Substitutions in a minibinder against SufR

The target was SufR from Synechococcales, a transcriptional regulator of iron-sulfur cluster biosynthesis. The site was a largely helical surface with a hydrophobic middle and polar side chains and loops around its edges.

Target sequence: MGAQSQAPTRETTLTLLLRQGETSAAKLAETLGISVQAMRRHLRSLEHDELVKSSPTQDGPGRPSNLWRLTQKGHQHFPDGSENFALGLLESMAATLPPEVMADLLRQQALGKATLYRQQLGNAPLEQRVRELANLRVKEGYLSDIQPAPNGQGWCISEFHCSVQRIAEEYPAVCDQELQLIRHTFPDCSVERVHWRLESGHSCGFRIAPKQA

Starting binder, 63 residues: QSSRRFNGFFQDLLEIAGLFFARQGDAEMLREFQRAAESGDYYRLRKLIQEFLKRYRERRKRR

Predicted structure:
């Protein structure tokens, strides 16, 4: 006597493991809305393909359960897996660290990076410093471009962060620390976050203008 | 799409995690973390982070 069950895609299962790390078949099944039996069958198929592996839990009364995780081959399955891994890392740290510790770590990283940027930008004119910052950010893997500010005062550096958009919704302290990064990179300027409409849709960035005495 | 465009955020998070390791005084784990980050070894990075967070939770319980 069979029962009809919903089978998850192998991609969805692998993505959950990438983001969450080790987890049980029961938790995966709950997240995906399928039976534990169906989830175990999918996990065994993925294990046969060497994309996941299991280990027994070391604790807990009752029946033993296995924790499942991606292998290194499983991680390599994702061409853009670094974004999903980064989100999972942020989620794990935010779930464990007190918010004030997390905010302080974000601040410390922003100040340190701004110091490195200032060393590279030097005392060049503002336009040159903003262009070089955009170039450095592109080398670091961000989408960055530069344009004159729409209000005619200073320069805008735009950044597009698909993963940052989701993070801004769940972890607004990350967005605040990005603003502090830019402010500390240009201590001689006023810096504010701006949003504007582009032909390609919404964008966000920072307006950087000289301070008036 | 291109892994280059998303690596910047990943590298920033690895640096933040490294600052956390350094604050806790686990120099050996910090060095292992930095080596795994340089080689792009996601499996080893995840293991190191999970172990470190476990130790952090245990230290907080002892207060």
């Amino acid at each position: 006597m069979g029962a009809q069950s919903q089978a998850p895609t192998r991609e969805t299962t692998l993505t959950l493991l990438l983001r969450q790390g080790e987890t049980s078949a029961a938790k995966l099944a709950e997240t995906l809305g399928i039976s534990v039996q169906a989830m175990r069958r999918h996990l065994r198929s993925l294990e046969h393909d060497e994309l996941v592996k299991s280990s027994p839990t070391q604790d807990g009364p009752g029946r033993p359960s296995n924790l499942w995780r991606l292998t290194q081959k499983g991680h390599q399955h994702f061409p853009d897996g670094s974004e999903n891994f980064a989100l999972g890392l942020l989620e794990s740290m935010a779930a464990t660290l007190p918010p004030e510790v997390m905010a302080d770590l974000l601040r410390q990283q922003a100040l340190g990076k701004a110091t490195l940027y200032r060393q590279q930008l030097g005392n060049a004119p503002l336009e040159q410093r903003v262009r070089e910052l955009a170039n450095l950010r592109v080398k670091e893997g961000y989408l960055s471009d530069i344009q004159p500010a729409p209000n005619g005062q200073g320069w805008c550096i735009s950044e597009f962060h698909c993963s940052v958009q989701r993070i801004a919704e769940e972890y607004p302290a990350v967005c605040d620390q990005e603003l502090q990064l830019i402010r500390h990179t240009f201590p001689d300027c006023s810096v504010e976050r701006v949003h504007w409409r582009l032909e390609s849709g919404h964008s966000c960035g920072f307006r950087i203008a000289p301070k008036q005495a | 799409q291109s892994s280059r465009r998303f690596n910047g955020f990943f590298q920033d998070l690895l640096e933040i995690a490294g600052l956390f390791f350094a604050r806790q005084g686990d120099a050996e784990m910090l060095r292992e973390f930095q080596r795994a980050a340089e080689s792009g070894d996601y499996y080893r990075l995840r293991k190191l982070i999970q172990e470190f967070l476990k130790r952090y939770r245990e230290r907080r319980k002892r207060r």

The binder's first helix lay across target Ala86, Leu90, Met93 and Leu105, while the loop before it met target Glu140 and Tyr142. Its third helix stretched from target His75 past Phe85 to Pro98. However plausible, all structures and binding effects here were computed, not measured.

Each mutant was built on the baseline, meaning the best design up to that point. Residues below belong to the binder unless identified as the target's.

1. The Arg4→Pro, Arg23→Glu and Arg46→Gln mutant was set against the baseline, and its predicted binding was indistinguishable, so the starting design stayed. Glu23 replaced a salt bridge to target Asp104 with an approach between like charges, though it still hydrogen-bonded to target Gln108. Gln46 kept arginine's bond to the backbone of target Leu18 and added others to target His75 and the Leu17 backbone, while Pro4 settled against target Gly141. Gains and losses may have cancelled.

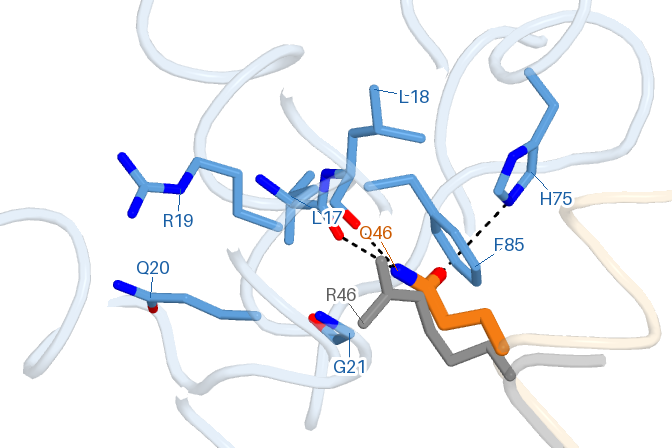
Arg46→Gln, with the old side chain in gray, the new one in orange, and target residues including Leu17, Leu18 and His75 in blue. In every panel, a dashed line is a polar contact in that particular model; the text follows the consensus of the predictions, so the two can differ.

2. Gly8→Pro, Phe9→Leu and Ile16→Leu were together predicted to be detrimental to binding. Gly8 had made backbone hydrogen bonds to target Glu140 and Tyr142, which disappeared with proline, a residue lacking an amide hydrogen. Leu9 fell short of target Ile167, although Leu16 gained contact with target Met93. The lost bonds or the smaller side chain at position 9 could explain the decline.

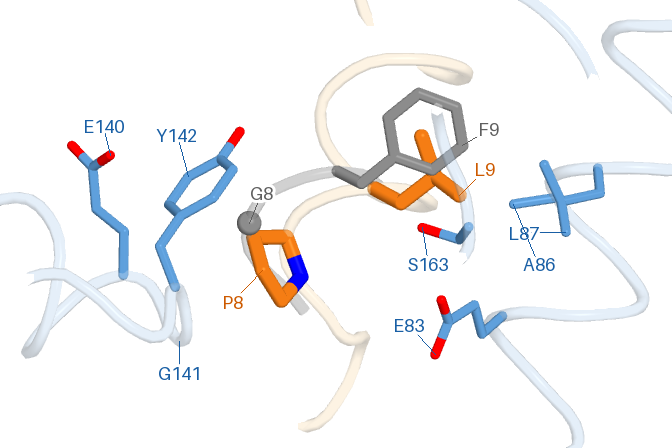
Phe9→Leu and Gly8→Pro near target Ala86, Glu140, Gly141 and Tyr142.

3. Once Gly8→Ser and Tyr56→Trp were in the sequence, expected affinity was lower. Ser8 remained bonded to the backbone of target Glu140 but traded the hydrogen bond to target Tyr142 for simple packing. Trp56 covered target Leu97 and Pro98 as tyrosine had, making the loop change the likelier cause.

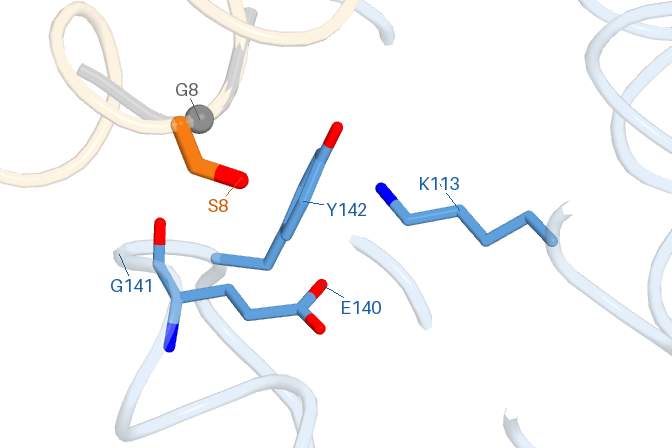
Gly8→Ser beside target Glu140, Gly141 and Tyr142.

4. The Glu15→Tyr and Arg57→Tyr mutant showed far inferior modelled binding next to the baseline. Tyr15 rested on target Gln109 without glutamate's hydrogen bond, and Tyr57 only grazed target Thr96, to which arginine had bonded. Arg23 also lost its bond to target Gln108. The rings apparently made poor replacements for flexible polar side chains along these edges.

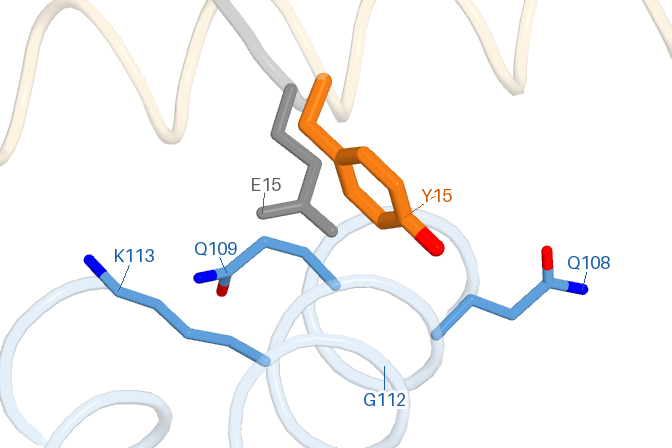
Glu15→Tyr with target Gln108, Gln109 and Lys113.

5. Arg4→Pro, Arg5→Ser and Arg57→Val were computed to be neutral for binding and were not kept. Position 5 left target Leu143, and the altered loop residues only brushed the target around Asp80. Val57 gave up the hydrogen bond to target Thr96, suggesting that this bond's loss alone did not explain the previous mutant.

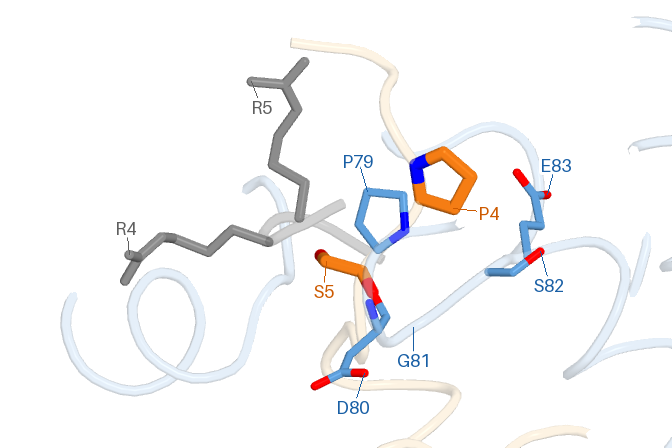
Arg5→Ser and Arg4→Pro near target Asp80, Gly81 and Ser82, with the old binder laid onto the new pose.

6. With Leu14→His, Tyr43→Glu and Arg46→Ser in place, predicted affinity was much lower. Ser46 lost the bond to the backbone of target Leu18 and the packing against target Gly21, probably because it was too short. Glu43 lacked tyrosine's contact with target Arg69, and His14 lost a marginal one with target Leu89. The early part of the third helix seemed to have lost much of its grip.

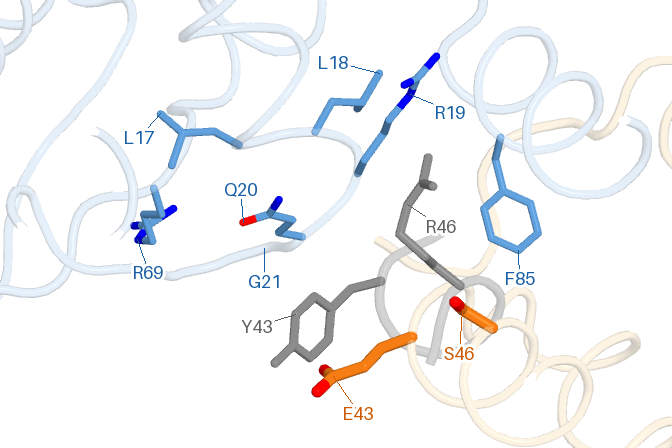
Arg46→Ser and Tyr43→Glu with target Leu18, Gly21, Arg69 and Phe85.

7. The Phe10→Leu, Ala22→Arg and Arg63→Gln mutant was compared with the baseline, and its predicted binding was superior. Leu10 retained packing against target Phe85 and Ala86 and also met target Ser82. Positions 22 and 63 had no lasting contact before or after, so the contacts did little to explain the gain. All three substitutions entered the new baseline.

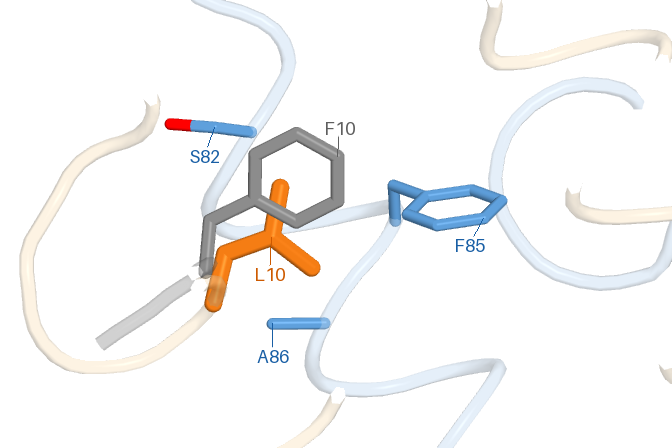
Phe10→Leu against target Ser82, Phe85 and Ala86.

8. Leu10→Phe, Leu14→Arg and Leu45→Ile were predicted to harm binding relative to that new baseline. Phe10 touched target Ser82 and Phe85 but missed Ala86, Arg14 had no stable partner, and Ala17 came away from target Met93. Ile45 still met target Phe85. Packing along the first helix may have loosened, though no single substitution could be blamed.

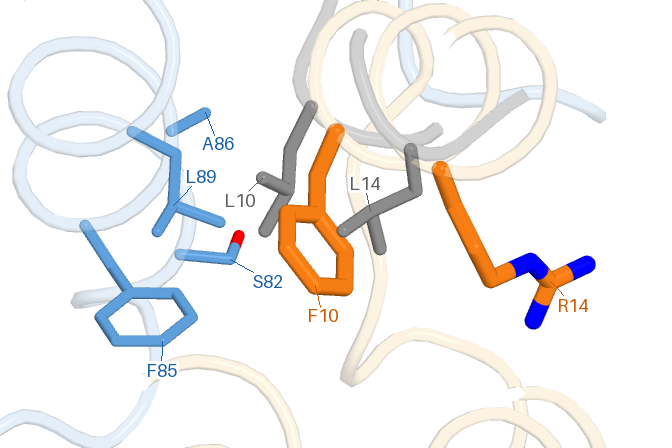
Leu10→Phe and Leu14→Arg with target Ser82, Phe85, Ala86 and Leu89.

9. Once Tyr43→Ser and Leu45→Tyr were introduced, computed affinity fell sharply. Ser43 lost contact with target Arg69, while Tyr45 stayed on target Phe85. Although unchanged, Arg46 lost its hold on target Gly21 and the Leu18 backbone. As in mutant 6, disturbing positions 43 and 46 together appeared costly.

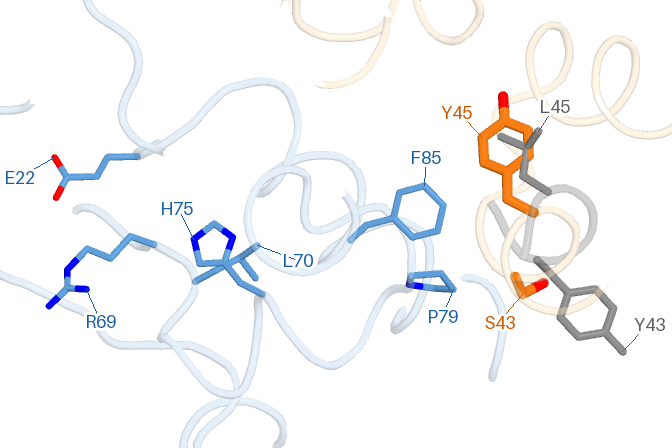
Tyr43→Ser and Leu45→Tyr near target Arg69, His75 and Phe85.

10. The Arg5→Asn, Ile49→Phe and Tyr56→Arg mutant was far inferior to the baseline in predicted binding. Arg56 abandoned the nonpolar patch at target Leu97 and Pro98, and neighboring Arg57 lost its bond to target Thr96. Phe49 reached target Met93 as well as Leu89, and position 5 had little contact to lose. Removing the ring at 56 was a plausible cause, though the added bulk at 49 may have contributed.

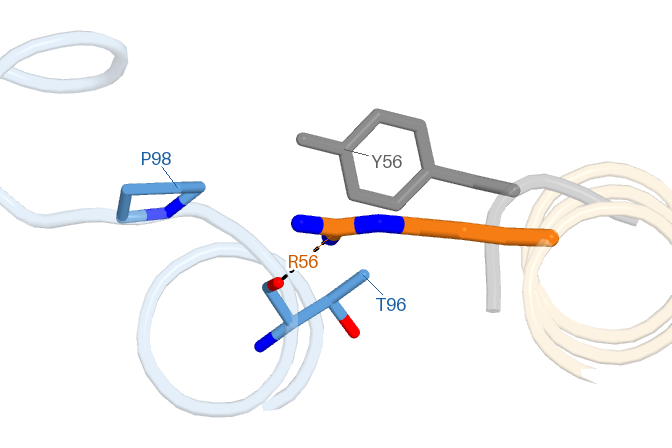
Tyr56→Arg near target Thr96 and Pro98, with the old binder laid onto the new pose.

11. Arg46→Glu and Leu53→Ala were modelled as strongly detrimental to binding. Arg46 had bonded to the backbone of target Leu18 and Arg19, whereas Glu46 merely skimmed target Phe85. A carboxylate cannot donate hydrogen bonds to backbone carbonyls as arginine and glutamine can, which may explain the contrast with mutant 1. Ala53 also surrendered most of leucine's packing against target Ser92 and Thr96.

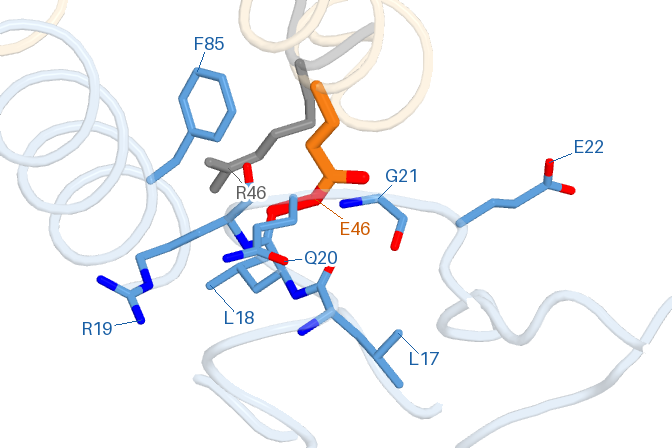
Arg46→Glu beside target Leu18, Arg19, Gly21 and Phe85.

12. With Leu10→Tyr and Asp12→Thr in the sequence, expected affinity was essentially unchanged, and the baseline stood. Tyr10 met the same target residues as leucine, so a ring could apparently fit there. Thr12 kept the hydrogen bond to target Tyr142 but lost the bond to target Gln109 and the salt bridge to target Lys113. Glu15 took over that salt bridge, perhaps compensating.

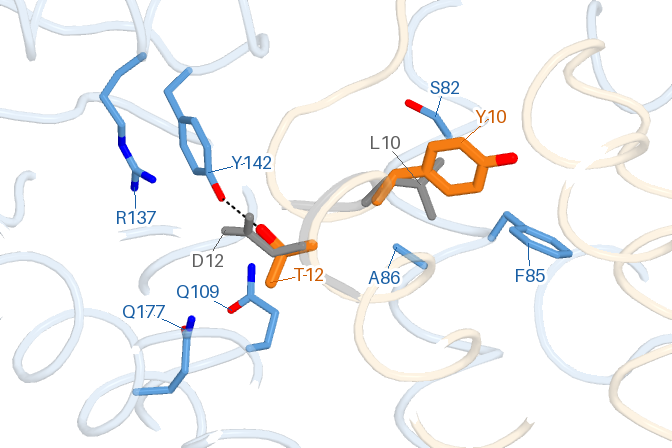
Leu10→Tyr and Asp12→Thr with target Phe85, Ala86, Gln109 and Tyr142.

13. The Gly8→Ser and Asp12→Asn mutant was set against the baseline, and its computed binding was inferior. Ser8 still bonded to target Glu140, but no longer backbone to backbone. Uncharged Asn12 held target Gln109 and lost the salt bridge to target Lys113. Neither position now hydrogen-bonded to target Tyr142, a possibly important difference from the previous mutant.

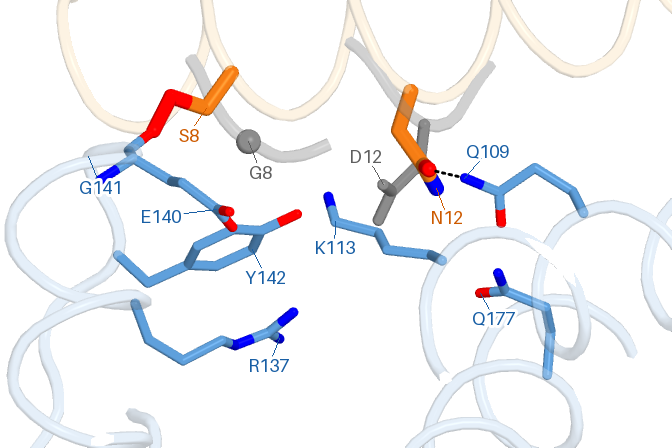
Asp12→Asn and Gly8→Ser with target Gln109, Lys113, Glu140 and Tyr142.

14. Leu10→Phe, Ala17→Ser and Leu19→Arg were predicted to weaken binding. Phe10 kept leucine's partners, but Ser17 hardly reached target Met93, where alanine had packed. Arg19 exchanged packing along target Gln108 and Gln109 for a hydrogen bond to the latter, and Arg23 lost its bond to target Gln108. Polar side chains seemed a poor trade for those nonpolar contacts.

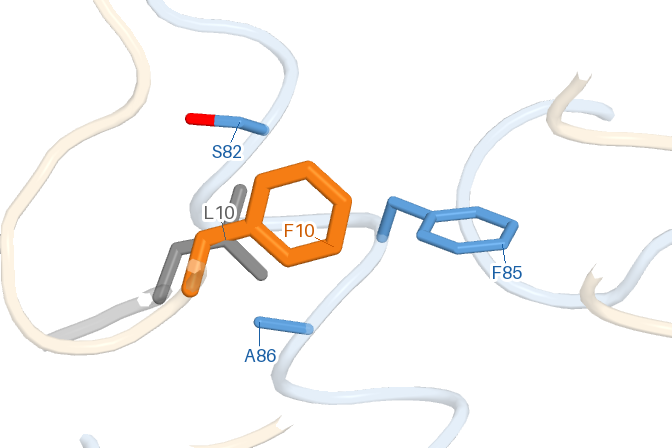
Leu10→Phe against target Ser82, Phe85 and Ala86.

15. Once Arg5→Phe, Phe20→Glu and Arg23→Tyr were present, predicted affinity was far lower. The mutant could not be placed reliably on the target, so its contacts were unknown. Phe20 had sat against target Leu97 and Leu105, where burying a charge would probably be expensive. Tyr23 also could not have kept the salt bridge to target Asp104, although mutant 1 had tolerated that loss.

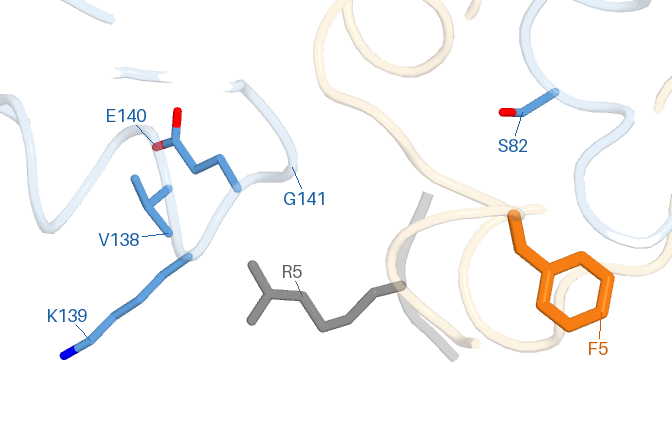
Arg5→Phe near target Lys139, Glu140 and Gly141, with the mutant laid onto the earlier design's pose.

16. The Ala17→Ile and Tyr42→Met mutant was superior to the baseline in modelled binding and replaced it. Ile17 extended alanine's contact with target Met93 to target Leu89, and Phe20 joined it on target Met93. Met42 kept target His75 and Phe85 while releasing target Ser82, and Phe9 exchanged target Ala86 for Val174. Fuller packing of the hydrophobic middle was a reasonable explanation, but neither substitution was tested alone.

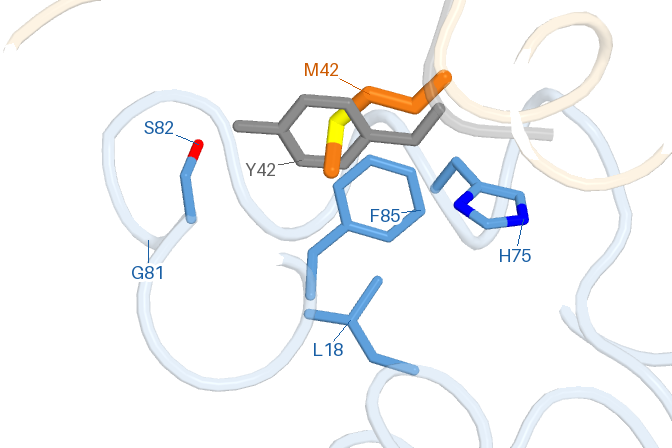
Tyr42→Met with target His75, Ser82 and Phe85.

17. Gly8→Pro, Ile16→Leu and Arg55→Gln were predicted to be detrimental to binding relative to the updated baseline. Proline again removed the backbone bonds to target Glu140 and Tyr142, and Phe9 lost its own backbone bond to target Tyr142. Leu16 kept isoleucine's partners and position 55 stayed out of the interface, which pointed toward the loop as the cause.

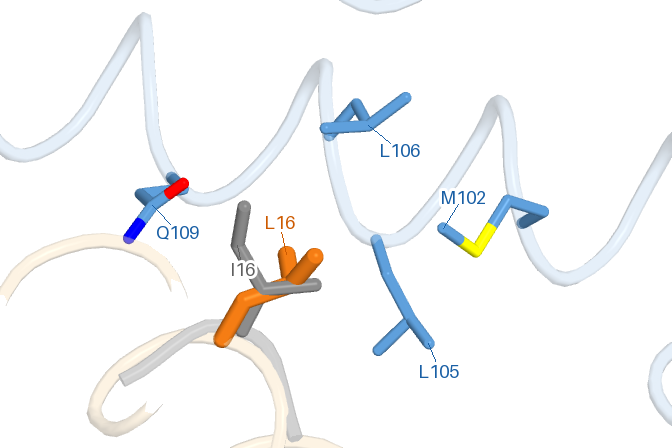
Ile16→Leu among target Leu105, Leu106 and Gln109.

The best design overall was mutant 16, which carried Phe10→Leu, Ala17→Ile, Ala22→Arg, Tyr42→Met and Arg63→Gln. Its predicted binding was far better than that of the starting binder.

Final sequence: QSSRRFNGFLQDLLEIIGLFFRRQGDAEMLREFQRAAESGDMYRLRKLIQEFLKRYRERRKRQ

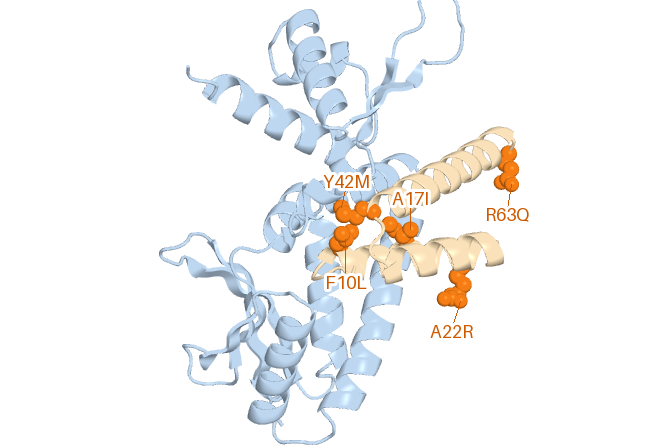
The whole final complex, with the target in pale blue, the binder in pale orange, and side chains that differ from the start as orange spheres.

For this target, the predictions favored a continuous nonpolar face. Phe9, Leu10, Leu13, Ile16, Ile17 and Phe20 supplied it on the first helix, covering the target from Phe85 to Leu106 and reaching target Ile167. Met42, Ile49, Leu53 and Tyr56 continued it on the third helix, with Tyr43 beside target Gln72 and His75.

Around that face, they favored glycine at 8 for backbone bonds to target Glu140 and Tyr142, and a long hydrogen-bond donor at 46, arginine or possibly glutamine, for the backbone of target Leu18. They also favored polar side chains at 12 and 15 that between them engaged target Tyr142 and Lys113. Positions 4, 5, 23 and 57 tolerated some change.

The substitutions to avoid, each judged only in combination with others, were proline or serine at 8, short or acidic side chains at 43 and 46, polar or charged ones at 17, 19 and 20, and alanine at 53. Tyrosine at 15 or 45 and arginine at 56 likewise appeared only in mutants with much weaker predicted binding.